# A nanobody against a PIN domain protein

We start with a nanobody whose three binding loops, CDR1 to CDR3, sit against a helix and neighboring strands of a PIN domain-containing protein from Actinomycetota. Every structure and binding outcome here is a prediction from modeling, with nothing measured.

The target: MSVPRVVLDSGVVDLAETDQEFRWVVRDLVEGGWEAVIPTVVLAEAVTGRPTDAPVNRAVKRLGTKDTDQAMARRAGQLRSGAERAKTRRVPSGIDAIVAAHAADAGAGVVFTTDPVDLRRLLADFPQIAVERP

The starting nanobody: EVQLVESGGGLVQTGDSLRLSCAASGSISSLSRMAWFRQAPGKQRELVARVNFLGVANYADFAKVRFTISRDTAKQTVYLQMSSLRPEDTAVYYCAVEFSGKTYWGQGTQVTVSS

A model of the two together, with the target as the first chain:
Amino acid sequence: MSVPRVVLDSGVVDLAETDQEFRWVVRDLVEGGWEAVIPTVVLAEAVTGRPTDAPVNRAVKRLGTKDTDQAMARRAGQLRSGAERAKTRRVPSGIDAIVAAHAADAGAGVVFTTDPVDLRRLLADFPQIAVERP
Amino acid sequence: EVQLVESGGGLVQTGDSLRLSCAASGSISSLSRMAWFRQAPGKQRELVARVNFLGVANYADFAKVRFTISRDTAKQTVYLQMSSLRPEDTAVYYCAVEFSGKTYWGQGTQVTVSS
Repeated sequence: MSVPRVVLDSGVVDLAETDQEFRWVVRDLVEGGWEAVIPTVVLAEAVTGRPTDAPVNRAVKRLGTKDTDQAMARRAGQLRSGAERAKTRRVPSGIDAIVAAHAADAGAGVVFTTDPVDLRRLLADFPQIAVERP
Repeated sequence: EVQLVESGGGLVQTGDSLRLSCAASGSISSLSRMAWFRQAPGKQRELVARVNFLGVANYADFAKVRFTISRDTAKQTVYLQMSSLRPEDTAVYYCAVEFSGKTYWGQGTQVTVSS
């Protein structure tokens, strides 16, 4: 049985270091036995190459990153196709789909994002995974 | 303003159970934590347990086995179920809500455990 995951989308990685309440939430979940996951691919959106990357770098140092293997990537594609079929809006991004797949792999947990709409669509079949703004 | 009202304290015997409740009034952050602290006479106030908005709890070492914290987010209420009570658990128990860098405290409820 896998442990629940707290998965961070690109828009919240720096907030895990800079927002006091969000730091408490992530810390409390990890101390409670949950696995923190920053999918490596979200760095393509979160890193700018500027000094303002410092909080992103601190979050990565403290929490680590998690790569996406072929099986996980294929699962992301399946979630994306499911969300596309049930929609009247644009298709969720590939990066959002990978974030969702990392959460779905655990079956329970929370995804933190600045824009929960697409991730909620991707995770519609997973009621034990919350999608929240920090 | 946030106001906290504790209830459920009292005098019990060693080995008994007791359930404390605390209701918060007013507006609190959706990311808030709720907690129980205790203070025995002549001692400093100490954390018993804390629970975040997702229901994930953290306990002081002395509480891990015998106490259970839970919250009802809809009612803005936190509970502390205390089992196998011992005389050293005698203290005033305080409810706390933590958000926006502040801690809000209740007035406390007395728990007394006799031999």

Numbering runs sequentially along each chain, without an antibody scheme. The binder's CDR2 covers a hydrophobic patch formed by the target's Val25, Leu29, Trp34, Val110 and Phe112, while CDR1 and CDR3 hydrogen-bond to its Glu21. We compare each variant with the reference, the best design so far.

## E98V

In CDR3, the binder's Glu98 grazes the target's Trp24. The predicted interface with valine is likely worse than the reference's. No reliable pose emerges, and so faint a contact does not explain why.

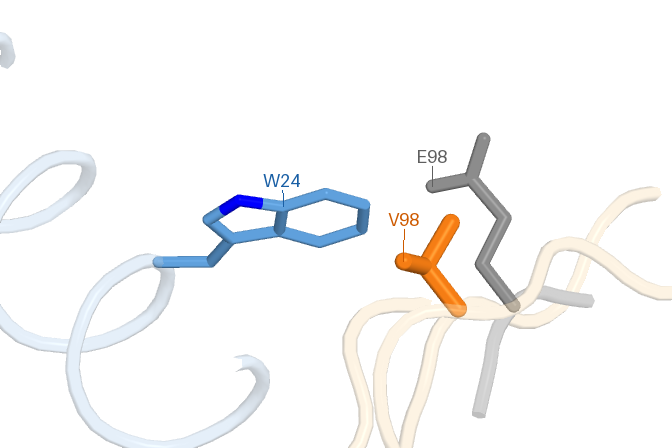
E98V near the target's Trp24, with the old side chain gray, the new one orange and target residues blue. Dashes in these pictures mark polar contacts in a single prediction; the discussion ignores those that don't recur across predictions.

## S29I and L54M

The binder's Ser29 hydrogen-bonds to the target's Glu21, and its Leu54 rests on the target's Leu29 and Val110. With both replaced, the modeled binder appears to hold less tightly. Its placement is uncertain. Isoleucine cannot make serine's side-chain hydrogen bond, though methionine may also matter.

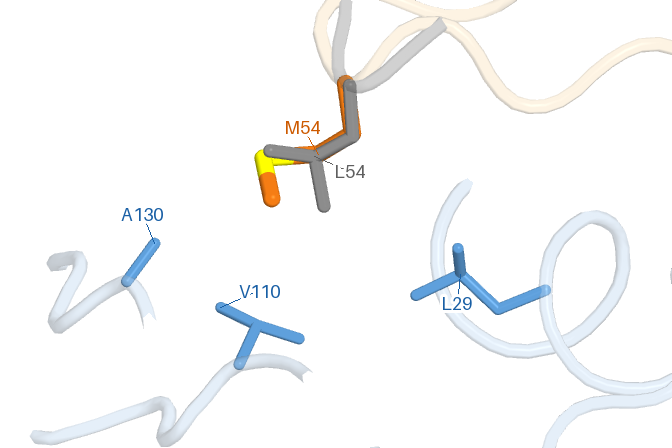
L54M, overlaid on the earlier pose, with the target's Leu29, Val110 and Ala130.

## R33L and V56L

The binder's Arg33 lies against the target's Trp24 and salt-bridges to Asp28, close to the like-charged Arg27. Its Val56 touches the target's Leu29 and Trp34. This variant looks like a weaker binder in the prediction. It has no dependable pose, perhaps because leucine gives up the salt bridge.

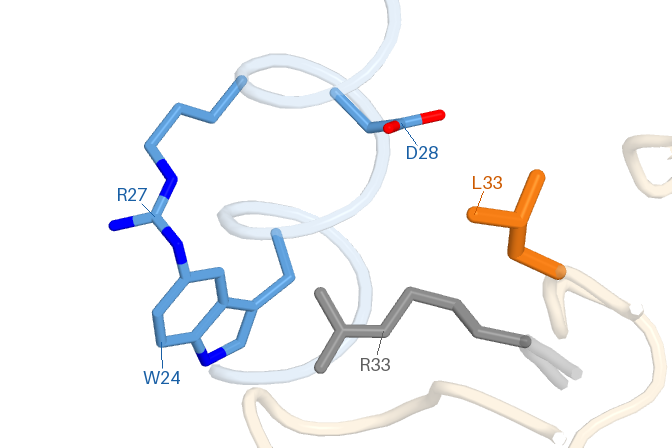
R33L with the target's Trp24, Arg27 and Asp28.

## F99L and S100D

The binder's Phe99 brushes the target's Glu21, and its Ser100 makes a backbone hydrogen bond to that residue. The computed interface is likely poorer than the reference's. The pose is unresolved; aspartate beside a glutamate could bring repulsion.

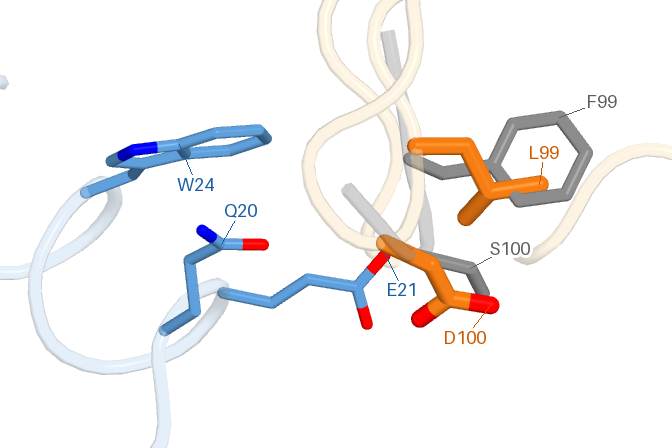
S100D and F99L, overlaid on the earlier pose, with the target's Gln20, Glu21 and Trp24.

## N52Y and G101S

The binder's Asn52 just reaches the target's Asp28 and Leu29, and its Gly101 skims the target's Gln20. With these replacements, binding is predicted to loosen. The model settles on no position, and these light contacts offer little explanation.

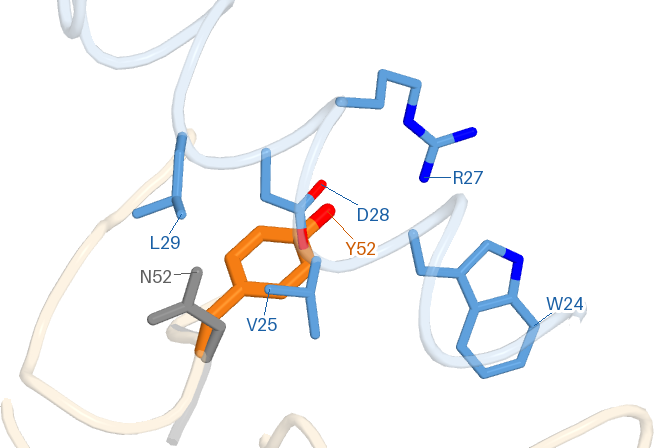
N52Y, overlaid on the earlier pose, with target residues including Asp28 and Leu29.

## R33P and F99H

Here the binder changes at Arg33, partner of the target's Asp28, and at Phe99, on the fringe of the target's Glu21. We expect a worse binder than the reference. No clear pose results. Proline removes the charge and restricts the backbone, either of which might hurt.

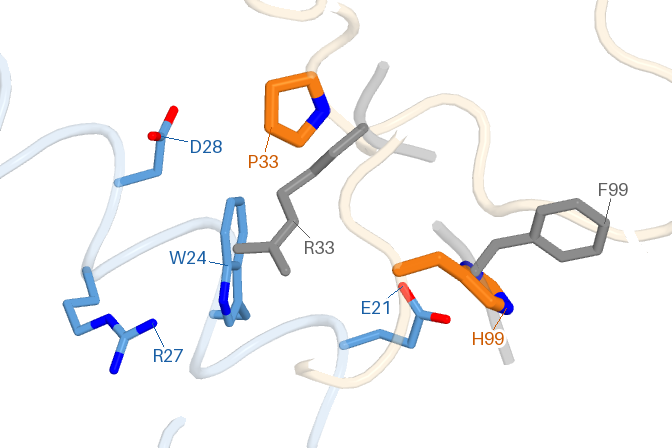
R33P and F99H with the target's Glu21, Trp24, Arg27 and Asp28.

## S29G and E98Y

These replace the binder's Ser29, bonded to the target's Glu21, and Glu98, at the edge of the target's Trp24. The predicted interface likely falls short of the reference's. The docking is uncertain, and the missing serine hydroxyl is one possible cause.

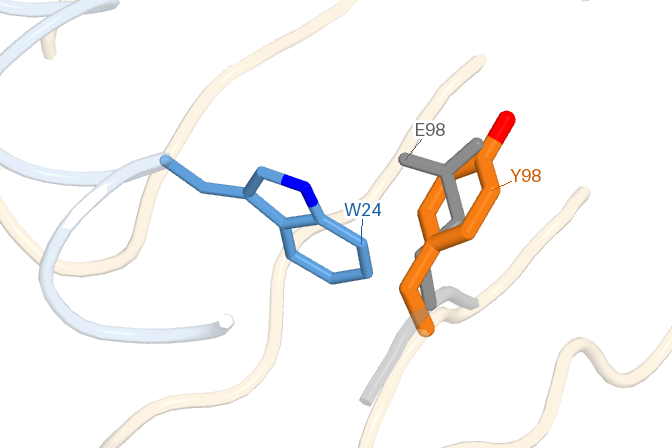
E98Y, overlaid on the earlier pose, with the target's Trp24.

## L31K

In CDR1, the binder's Leu31 leans on the target's Pro134. With lysine, the modeled binder appears to bind far more tightly, and this becomes our reference.

Lys31 lies along the target's Val25 and Phe112 and hydrogen-bonds to the backbone of its Arg133. The binder's Phe99 and Ser100 also gain packing. Lysine probably suits this spot because its hydrocarbon stem covers the hydrophobic patch while its amine reaches a polar partner.

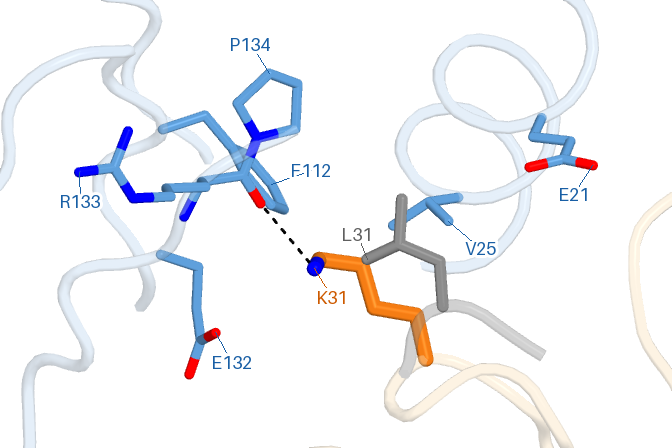
L31K with target residues including Val25, Phe112, Arg133 and Pro134.

## R33F and F53V

The binder's Arg33 engages the target's Trp24 and Asp28, while its Phe53 covers the target's Val25, Leu29 and Glu132. This variant looks like a far worse binder in the model. It lacks a credible pose, plausibly from losing a salt bridge and a broad packing surface together.

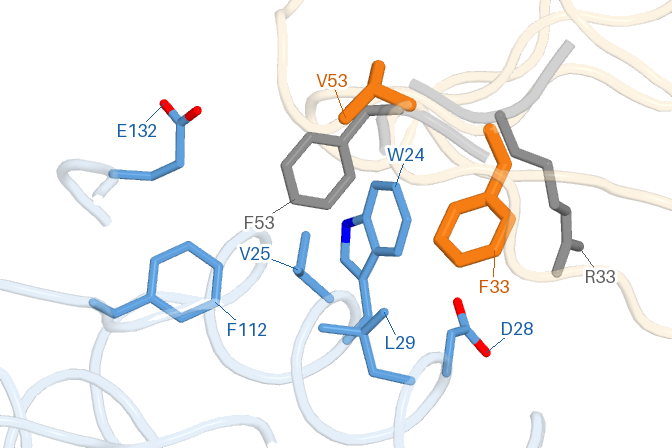
R33F and F53V with target residues including Trp24, Val25, Asp28 and Leu29.

## K31E and F53K

The binder's Lys31 and Phe53 share the target's Val25, with Lys31 also bonded to the target's Arg133 backbone. The computed interface is likely far worse than the reference's. No firm placement emerges. Glutamate cannot donate lysine's hydrogen bond, and a charge at 53 may suit the patch poorly.

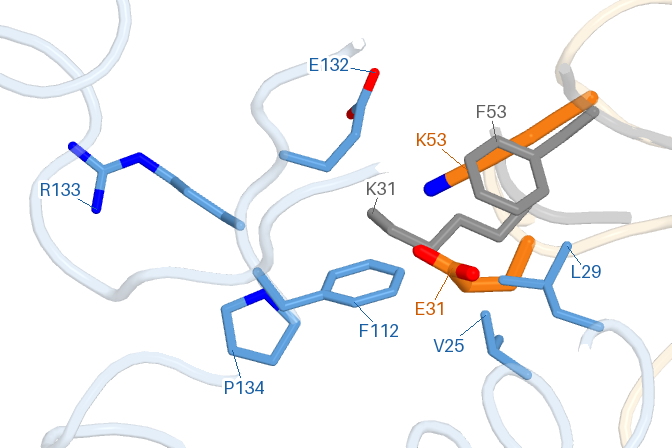
K31E and F53K, overlaid on the earlier pose, with target residues including Val25, Phe112 and Arg133.

## K31I and G55N

The binder's Lys31 spans the target's Val25, Phe112 and Arg133; its Gly55 has no lasting contact. With both replaced, predicted binding is much weaker. The pose is indeterminate. Isoleucine lacks the amine, although losing glycine's flexibility could contribute too.

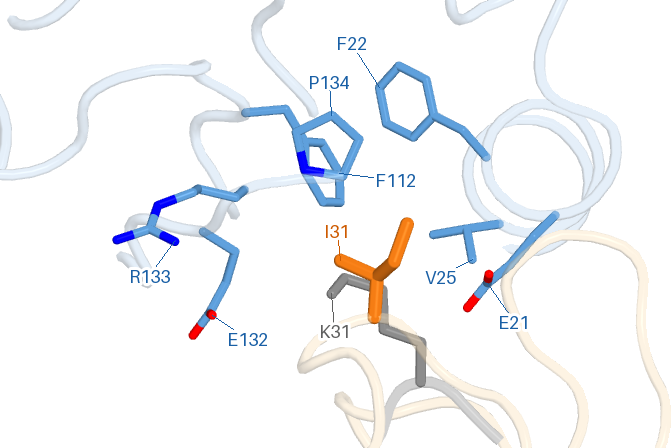
K31I with target residues including Val25, Phe112 and Arg133.

## R50Y and G101F

The binder's Arg50 makes no consistent contact, and its Gly101 only brushes the target's Trp24. This variant looks like a better binder in the prediction, so we carry both replacements forward.

Phe101 nestles against the target's Gln20, Arg23, Trp24 and Arg27, while Tyr50 merely grazes the target's Gly32. The binder's Glu98 gains packing as Phe99 and Ser100 lose theirs. An aromatic ring suits tryptophan and arginine neighbors, making Phe101 the likelier contributor, though it is not tested alone.

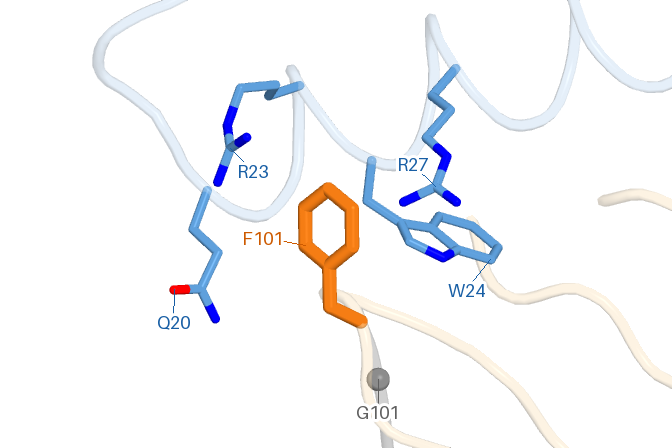
G101F with the target's Gln20, Arg23, Trp24 and Arg27.

## L54E and F99K

The binder's Leu54 now sits against the target's Trp34 and Val110, and its Phe99 skims the target's Trp24. The predicted interface is likely much poorer than the reference's. There is no trustworthy pose, possibly because burying glutamate among hydrophobic residues is costly.

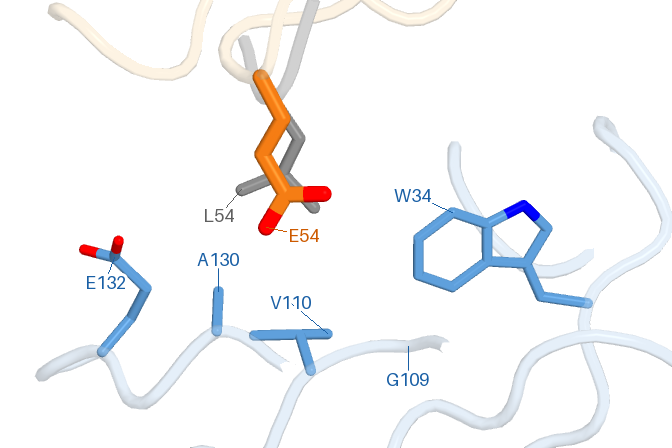
L54E, overlaid on the earlier pose, with target residues including Trp34, Val110 and Glu132.

## S29R and Y50F

The binder's Ser29 hydrogen-bonds to the target's Glu21, and its Tyr50 just meets the target's Gly32. With these replacements, the modeled binder appears to bind less tightly.

Arg29 forms a salt bridge with the target's Glu21, and Phe50 has no regular contact. The binder's Phe99 regains packing, but its Arg33, Ser100 and Phe101 each lose a contact along the helix, which may outweigh the new bridge.

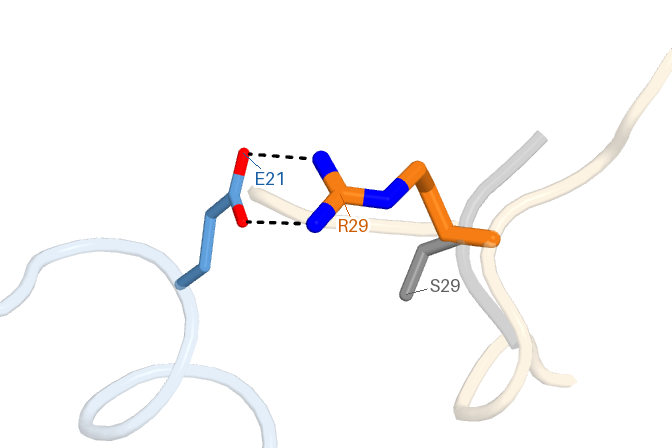
S29R with the target's Glu21.

## F53R

The binder's Phe53 rests on the target's Val25 and Glu132. Computationally, the arginine variant looks like a far worse binder.

Arg53 salt-bridges to the target's Glu132, and some contacts appear elsewhere. However, the binder's Lys31 loses the target's Phe112 and Arg133, and its Ser29 loses Glu21. The ring probably helps seat CDR1 in a way that the charge pair cannot.

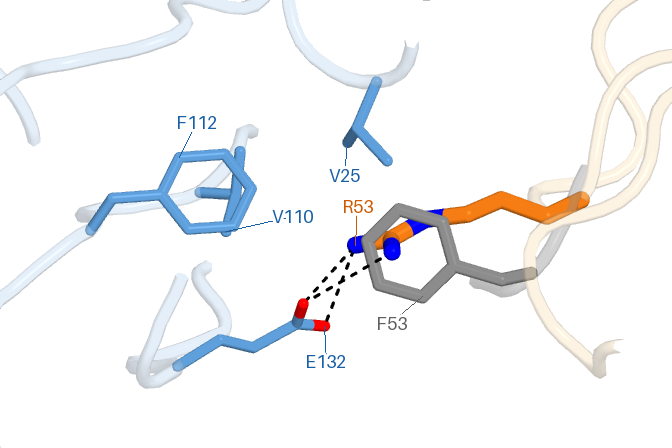
F53R with the target's Val25, Val110, Phe112 and Glu132.

## S32P and V56A

The binder's Ser32 has no persistent contact, and its Val56 lightly touches the target's Trp34. The computed interface is likely better than the reference's, and we keep both replacements.

Ala56 now packs against the target's Trp34, and Pro32 brushes its Trp24. The binder's Arg33 adds a salt bridge to the target's Glu31, and its Asn52 meets the target's Leu29. Alanine may allow a closer approach, and proline may steady CDR1; we cannot separate the two.

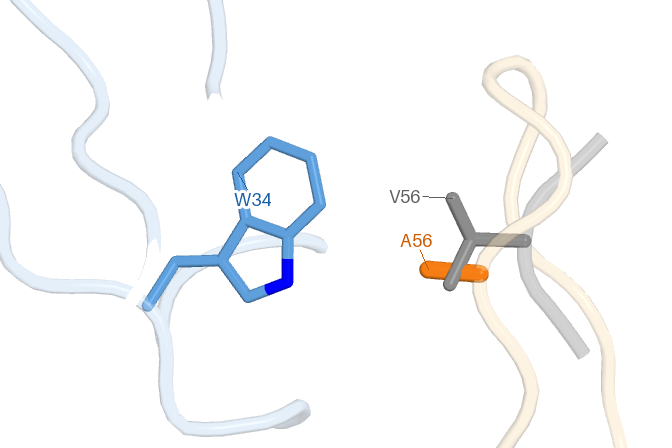
V56A with the target's Trp34.

## R33F and A56V

The binder's Arg33 lies on the target's Trp24 and bridges to its Asp28 and Glu31, while the binder's Ala56 contacts Trp34. With these replacements, binding is predicted to be far weaker.

Phe33 and Val56 keep the packing, but both salt bridges vanish, and new contacts from the binder's Glu98 and Phe99 do not compensate. Since earlier references tolerate valine at 56, the lost charge seems the likelier main cause.

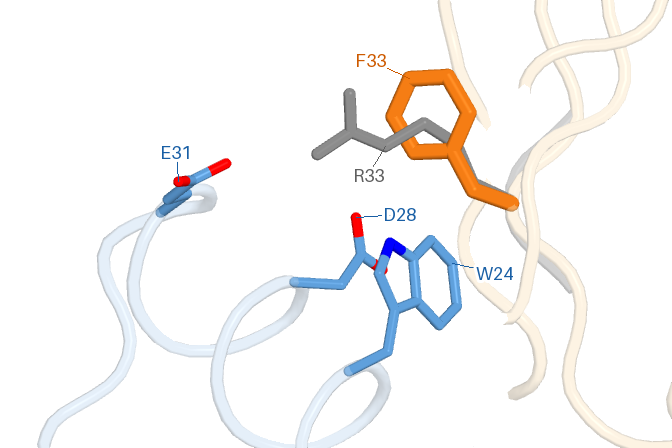
R33F with the target's Trp24, Asp28 and Glu31.

## What this target wants

The best design carries L31K, S32P, R50Y, V56A and G101F. It has a confidently modeled interface and is predicted to bind far better than the start.

Its sequence: EVQLVESGGGLVQTGDSLRLSCAASGSISSKPRMAWFRQAPGKQRELVAYVNFLGAANYADFAKVRFTISRDTAKQTVYLQMSSLRPEDTAVYYCAVEFSFKTYWGQGTQVTVSS

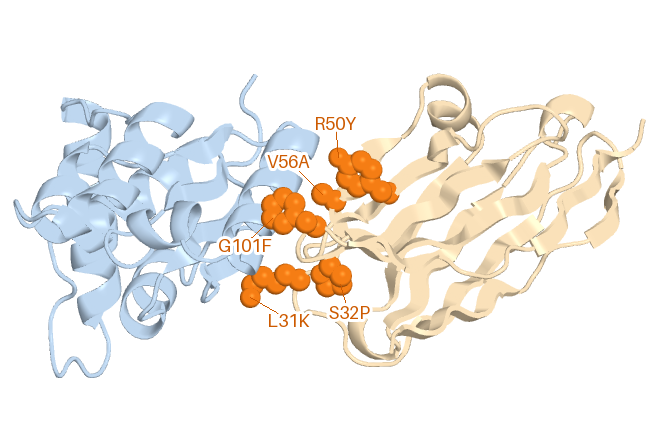
The final complex, with the target pale blue, the binder pale orange and side chains that differ from the start as orange spheres.

The predictions favor lysine at binder position 31, crossing the hydrophobic patch to reach the target's backbone, and arginine at 33, facing the target's Asp28 and Glu31. In CDR2, they favor an aromatic ring at 53, leucine at 54 and small alanine at 56. Along the helix, they favor serine at 29 for the target's Glu21 and phenylalanine at 101 beside its Trp24. Support is most direct for the binder's Lys31 and Phe53, where single replacements isolate the effect. Pro32 and Tyr50 make little contact, and their own contributions remain unknown.

The predictions argue against removing the positive charge at binder positions 31 or 33, putting charges at 53 or 54, or gaining a salt bridge at the expense of the surrounding packing and hydrogen bonds.